# Fitting a helical minibinder to the loops of a bacterial ferredoxin

A site built mostly from loops poses a mixed chemical problem. Exposed backbone groups offer hydrogen bonds, while nonpolar side chains sit next to acidic ones that are comfortable in water. A binder has to match this patchwork in both shape and chemistry, repaying the cost of the water it displaces.

The target here is a bacterial ferredoxin, a small iron-sulfur electron carrier, and the binder is a helical minibinder of 81 residues. Every structure and binding outcome described here is computed rather than measured.

Target sequence: MAKLSPRHAVVDRDMCVACGTCVDVCPMGAMKIIQGVYASPVEDKCVGCGMCAKECPASAIKVEVRS

Starting binder: PSRRDVRRIVRIGARIIDRVAERLLRRGYSKREIKIAVKLTFNEVKRVARRLLSRRLYRRFVRLEAREVARIIRDVKRRLQ

Predicted complex (target, then binder):
């Protein structure tokens, strides 16, 4: 049974600088760097805790309600 | 390496990345192409820094350098608007 959390991290790919801080700080291991260019959450691992948004040096990540 | 050394490495890395951005601007590359090149150069700078710094100092380097890279990218976008 695949149950997604009501909130998730959303990365602005234009603002993201692919630094990897979000990967380091995610307690669920949900964040990945795609091809060295941008960060993206693995949606079934992300619990929307907001740690990545808090720690992002480029302020490229927000926590939003899933649509 | 010390905290002072981290700031020096950040400055050196930022200069390298800025020079890449400047060269590509002068050659007429698009915003997208320049952003990708800058991010890839940052990856190389991170790779070198990882070998030189302890885990704690490396994490500090990445946070500081990422701010510089973000500023460089914003400047590129402003200049090509």
């Amino acid at each position: 049974m695949a149950k997604l959390s009501p909130r998730h991290a959303v990365v602005d790919r234009d603002m993201c600088v692919a630094c990897g801080t979000c990967v380091d700080v995610c307690p669920m291991g949900a964040m990945k760097i795609i091809q060295g260019v941008y960060a993206s959450p693995v949606e079934d691992k992300c619990v929307g805790c907001g740690m990545c948004a808090k720690e992002c040096p480029a302020s490229a990540i927000k926590v939003e309600v899933r649509s | 390496p010390s905290r002072r050394d981290v700031r020096r490495i950040v400055r050196i890395g930022a200069r390298i990345i800025d020079r890449v951005a400047e060269r590509l601007l002068r050659r007429g590359y698009s915003k997208r192409e320049i952003k990708i090149a800058v991010k890839l150069t940052f990856n190389e700078v991170k790779r070198v820094a990882r070998r030189l710094l302890s885990r704690r100092l490396y994490r500090r380097f990445v946070r500081l350098e990422a701010r510089e890279v973000a500023r460089i990218i914003r400047d590129v976008k402003r200049r090509l608007q």

The site takes in the target's loop from R13 to C19, the stretch from Q35 to V37, and P57 and A58, with T21 and E55 on nearby helices. Each trial makes one mutation in the running best, initially the starting binder, and only an improvement is carried forward.

## Helix 3 and the target's P57 and A58

Should I expect A66->M, on binder helix 3, to leave predicted binding intact, or change it?

Result: Change it, for the worse. The binder's A66 rests against the target's C19 and P57, but with methionine there, no reliable bound arrangement emerges. Alanine's side chain is just a methyl group, so the likely problem is a lack of room for anything longer.

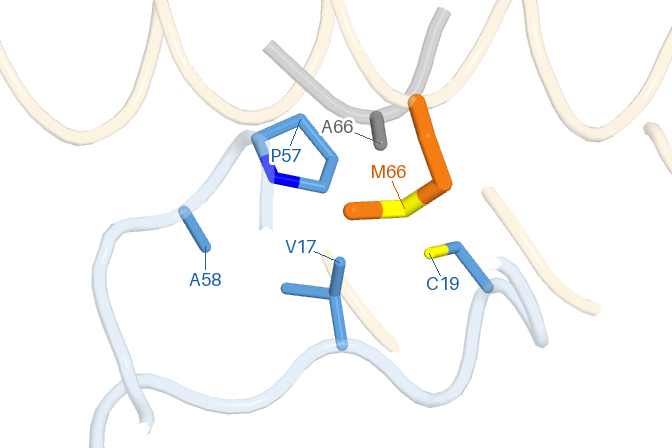
A66->M near the target's V17, C19, P57 and A58, with the old side chain in gray, the new one in orange and target residues in blue. Throughout, dashed lines are the polar contacts of just the one model drawn; only those that persist from model to model count as bonds in the text.

Would A66->L be a gain or a loss for predicted binding?

Result: A loss. Where alanine fits against the target's C19 and P57, leucine leaves the binder's placement uncertain. Leucine is nonpolar and at home in helices, which again points to bulk.

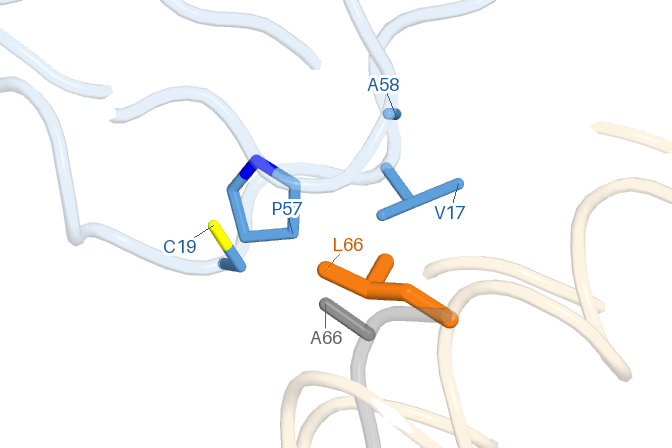
A66->L with the target's V17, C19, P57 and A58.

Does modelled binding survive A70->N, one turn along the same helix, intact?

Result: No, it weakens. The binder's A70 touches the target's A58, and the asparagine variant cannot be placed with confidence. A larger, polar amide may be a poor match for a close meeting of two alanines.

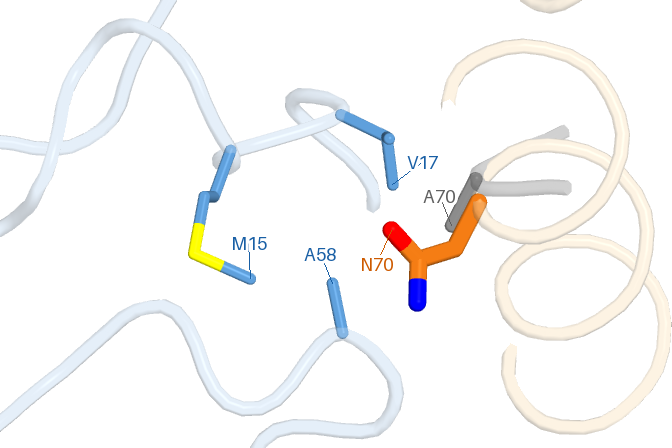
A70->N with the target's M15, V17 and A58.

Should I expect R63->M, also on helix 3, to preserve computed binding, or change it?

Result: Preserve it, more or less. The binder's R63 forms a salt bridge with the target's E55 and leans on its P57. Methionine gives up the charge pair, keeps P57 and reaches the target's T21. The exchange appears roughly even, and the running best keeps arginine.

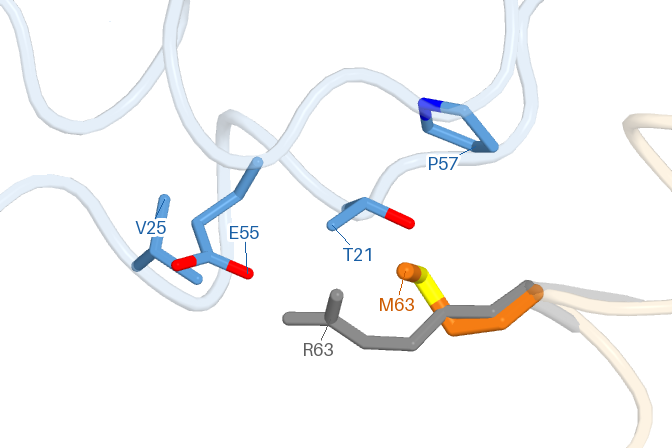
R63->M with the target's T21, V25, E55 and P57.

## Helix 1 and the face of helix 3

Would V20->I, on binder helix 1, be a predicted gain or loss for binding?

Result: Neither one. Valine makes no lasting contact with the target here, and nor does the slightly larger isoleucine. The mutation is not kept.

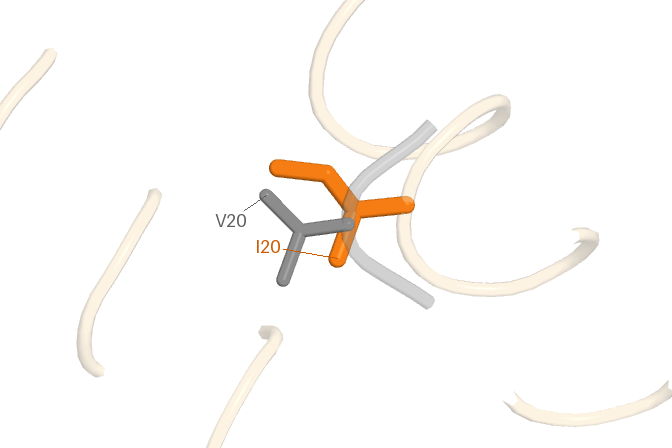
V20->I, with no target residue close enough to be drawn.

Does predicted binding come through I9->L, earlier in helix 1, intact?

Result: Yes, essentially intact. The swap moves a branch within a side chain of the same size, and neither version steadily engages the target. The binder keeps I9.

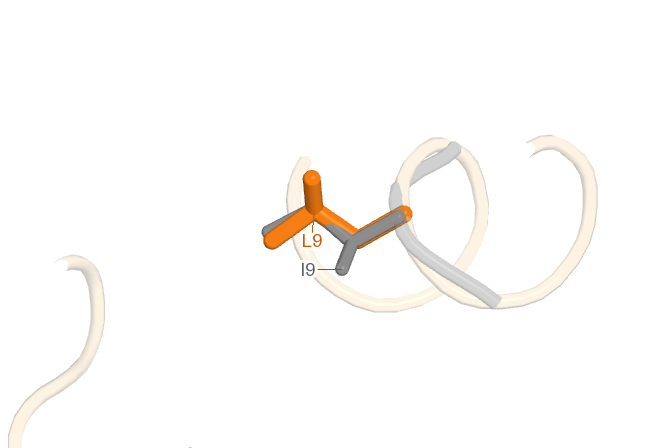
I9->L, with no target residue near enough to show.

Back on helix 3, should I expect A66->F to leave modelled binding as it is, or change it?

Result: Change it, for the worse. The small contact with the target's C19 and P57 gives way to an uncertain complex. A rigid aromatic ring probably cannot fit where a methyl group does.

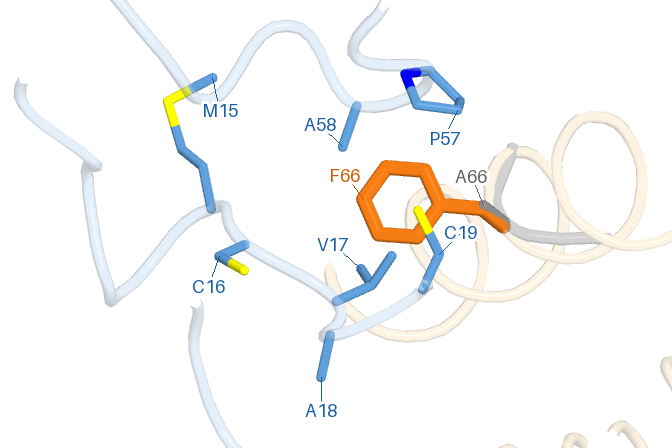
A66->F laid onto the earlier design's pose, with the target's M15 through C19, P57 and A58.

Would V10->I, on helix 1, count as a gain or a loss for computed binding?

Result: Neither one. This position has no consistent target partner before or after, so the added carbon seems to have nothing to contribute to the interface. Valine stays.

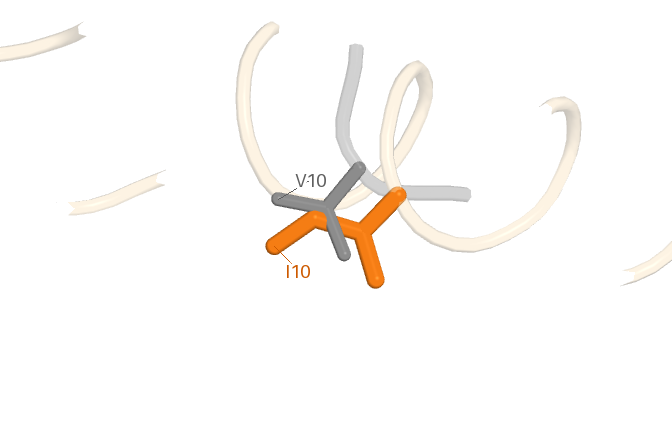
V10->I, with no target residue within drawing distance.

Is binding predicted to survive A66->I on helix 3 intact?

Result: No, it weakens. Isoleucine also yields no dependable placement, whereas alanine nestles against the target's C19 and P57. Flexible, branched and aromatic replacements all fare worse, which suggests that the limit is their size. The starting binder is still the running best.

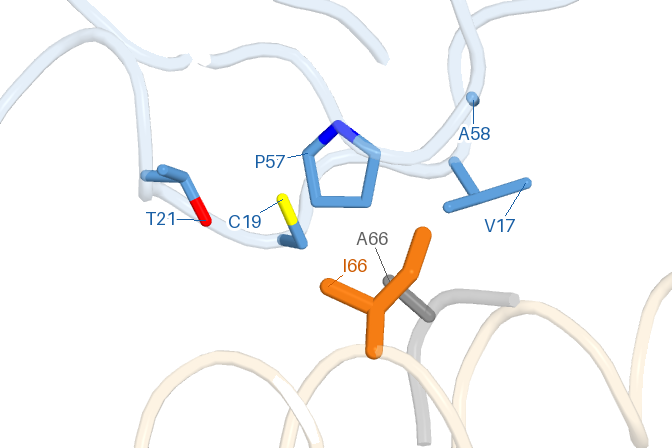
A66->I with the target's V17, C19, T21, P57 and A58.

## Around the target's V17, A18 and C19

Should I expect K46->M, on binder helix 2, to leave predicted binding intact, or alter it?

Result: Alter it, for the better. The binder's K46 donates a hydrogen bond to the backbone of the target's A18, while methionine instead lies against the target's C19. An exposed hydrogen bond competes with water, so covering the cysteine with a flexible, nonpolar chain may be worth more. The design with M46 becomes the running best.

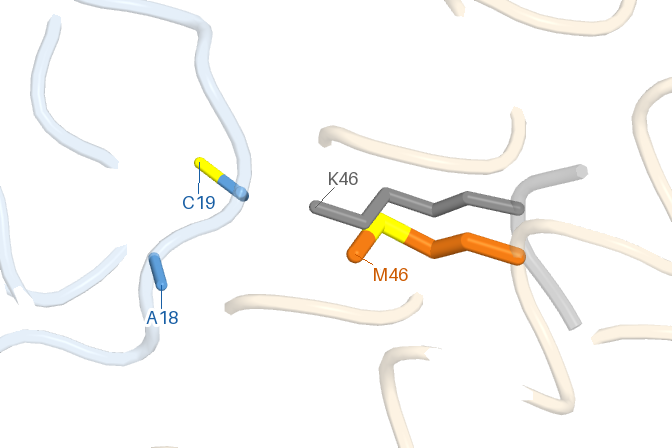
K46->M with the target's A18 and C19.

Would K39->F, two turns earlier on helix 2, be a gain or a loss for modelled binding?

Result: A loss. The binder's K39 hydrogen-bonds to the target backbone at R13, C16 and V37, and also presses against the target's V17 and V37. With phenylalanine, the prediction finds no convincing way to seat the binder. The ring cannot donate hydrogen bonds to backbone carbonyls as lysine's ammonium group does, which plausibly removes an anchor.

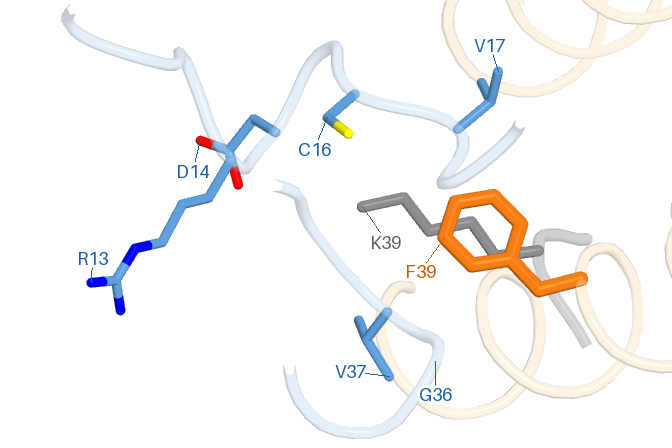
K39->F with the target's R13, D14, C16, V17, G36 and V37.

Does computed binding survive F42->E, also on helix 2, intact?

Result: No, it weakens sharply. The ring of the binder's F42 covers the target's V17 and C19, and the glutamate variant has no trustworthy bound position. It likely pays both for losing the ring and for bringing a charge to a nonpolar patch.

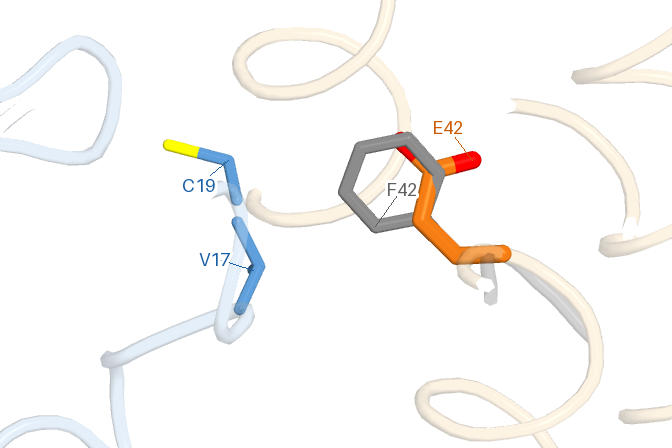
F42->E with the target's V17 and C19.

Should I expect V69->M, on helix 3, to maintain predicted binding, or change it?

Result: Change it, for the worse. The binder's V69 meets the target's V17, but with methionine it is unclear how the proteins fit together. Both side chains are nonpolar, so valine's compact shape may be what matters.

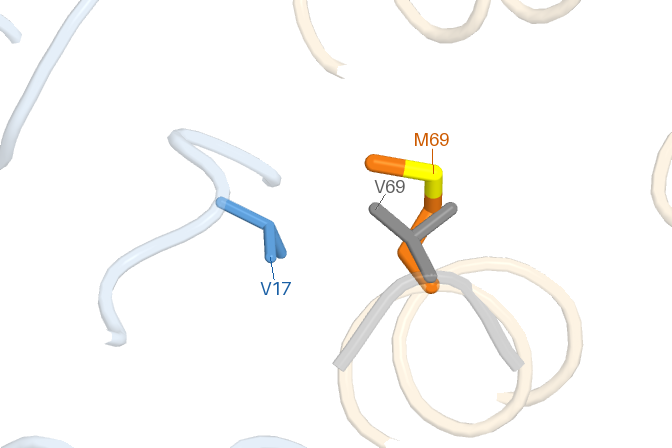
V69->M with the target's V17.

Would F42->N, back on helix 2, bring a gain or a loss in expected binding?

Result: A loss. Asparagine removes the ring that lies over the target's V17 and C19, and the complex becomes doubtful. Since a neutral polar residue also does worse, charge alone is unlikely to explain the glutamate result. The running best still carries only K46->M.

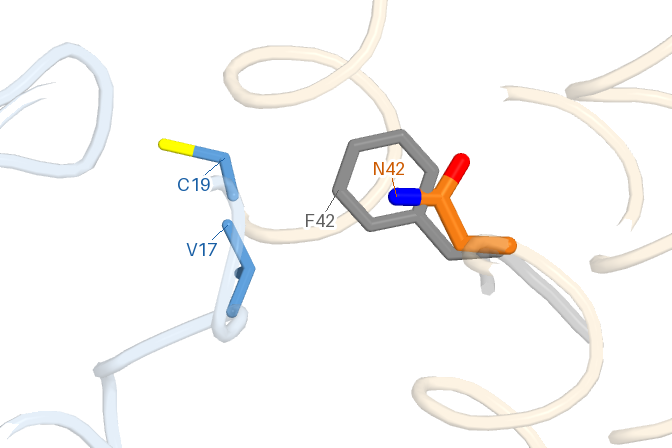
F42->N with the target's V17 and C19.

## Along the target loop from D14 to V17

Does predicted binding survive K35->L, on binder helix 2, intact?

Result: Yes, and it improves greatly. The binder's K35 forms a salt bridge with the target's D14, whereas leucine simply rests against that residue. Other binder residues also gain contacts with D14: K31 makes a salt bridge, K39 hydrogen-bonds to its backbone, and K77 settles against it.

The aspartate therefore still has charged partners, and the benefit may come from this rearrangement as much as from leucine's own contact. L35 joins M46 in the running best.

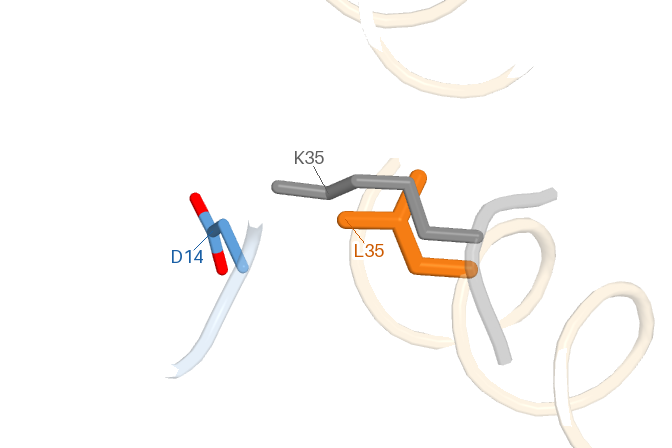
K35->L with the target's D14.

Should I expect F42->W to leave modelled binding intact, or shift it?

Result: Shift it, much for the worse. Phenylalanine touches the target's V17 and C19. Tryptophan keeps V17 and adds a hydrogen bond to its backbone, but lets go of C19. Elsewhere, the binder's R63 picks up the target's T21, while its K31 loses the salt bridge to the target's D14 and its K39 loses both hydrogen bonding and packing with the target's V37.

The larger ring seems to disturb the seating of helix 2. Together with glutamate and asparagine, it suggests that this position needs phenylalanine's size as well as its nonpolar character.

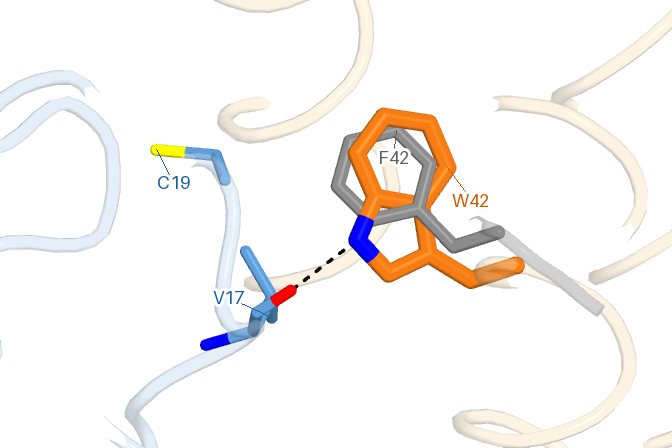
F42->W with the target's V17 and C19.

Would I73->L, on helix 3, be a gain or a loss for computed binding?

Result: A large loss. The binder's I73 lies against the target's M15, while leucine contacts the target's V17 instead. The binder's K77 gains a contact with M15, but the target's D14 loses its salt bridges with K31 and K77 and its backbone hydrogen bond from K39. Moving a single branch appears enough to unsettle the neighboring polar network, and I73 stays.

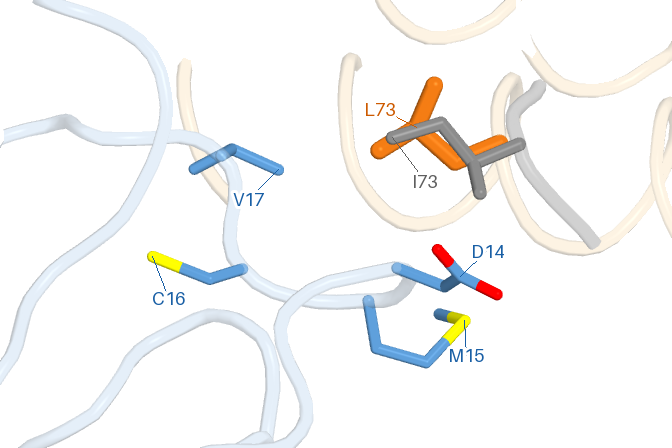
I73->L with the target's D14, M15, C16 and V17.

Is binding predicted to come through K77->I, a turn further along helix 3, intact?

Result: Yes, and it improves. The binder's K77 lies against the target's D14 and forms a salt bridge with it, whereas isoleucine only grazes the target's D14 and M15. These contacts do not explain the gain. One possibility is that, with the binder's K31 available to pair with D14, another lysine costs more to pull out of water than it returns. I77 is carried into the running best.

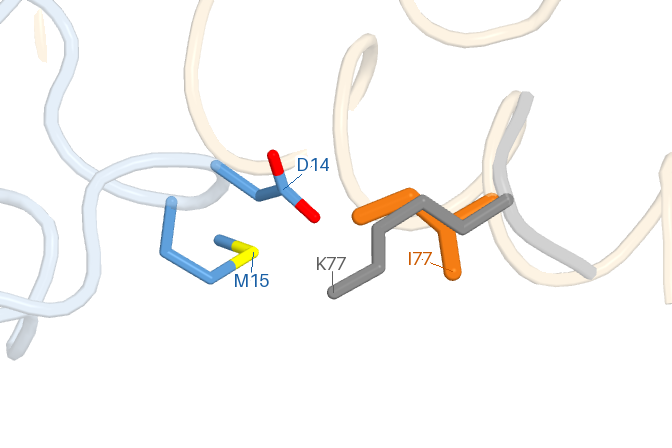
K77->I with the target's D14 and M15.

## The interface as a whole

The overall best design combines K35->L, K46->M and K77->I. Its predicted binding is far better than that of the starting binder, and its interface is modelled with confidence.

Final binder: PSRRDVRRIVRIGARIIDRVAERLLRRGYSKREILIAVKLTFNEVMRVARRLLSRRLYRRFVRLEAREVARIIRDVIRRLQ

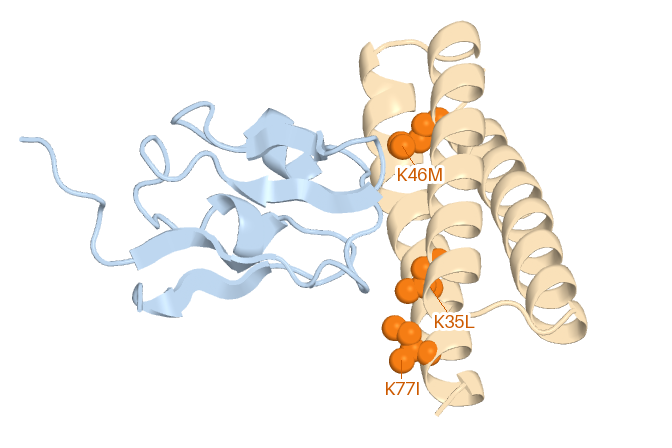
The whole final complex, with the target in pale blue, the binder in pale orange and the side chains that differ from the start as orange spheres.

The predictions favor a closely fitted nonpolar center. The binder's F42 spans the target's V17 and C19, with M46 and V62 also on C19 and V69 on V17, while the binder's I73 and R74 meet the target's M15. Among the residues compared, the preferences are phenylalanine at 42, methionine at 46, and the beta-branched valine at 69 and isoleucine at 73. Small alanines are favored at 66 and 70, where helix 3 passes the target's C19, P57 and A58.

Around that center, the predictions favor selective use of polar groups. The binder's K39 supplies hydrogen bonds to the target's backbone, as does N43 at the target's G36, though no trial tests N43. The target's D14 is best served by a salt bridge from the binder's K31, with nonpolar residues at 35 and 77. The bridge from the binder's R63 to the target's E55 appears exchangeable for nonpolar contact, and conservative mutations on helix 1 make little difference.

The predictions argue against extra bulk at binder position 66, a larger polar residue at 70, a polar or oversized residue at 42, and an aromatic ring in place of the donor at 39. They also discourage treating nonpolar side chains as interchangeable at 69 and 73, where this target appears to care about shape as much as chemistry.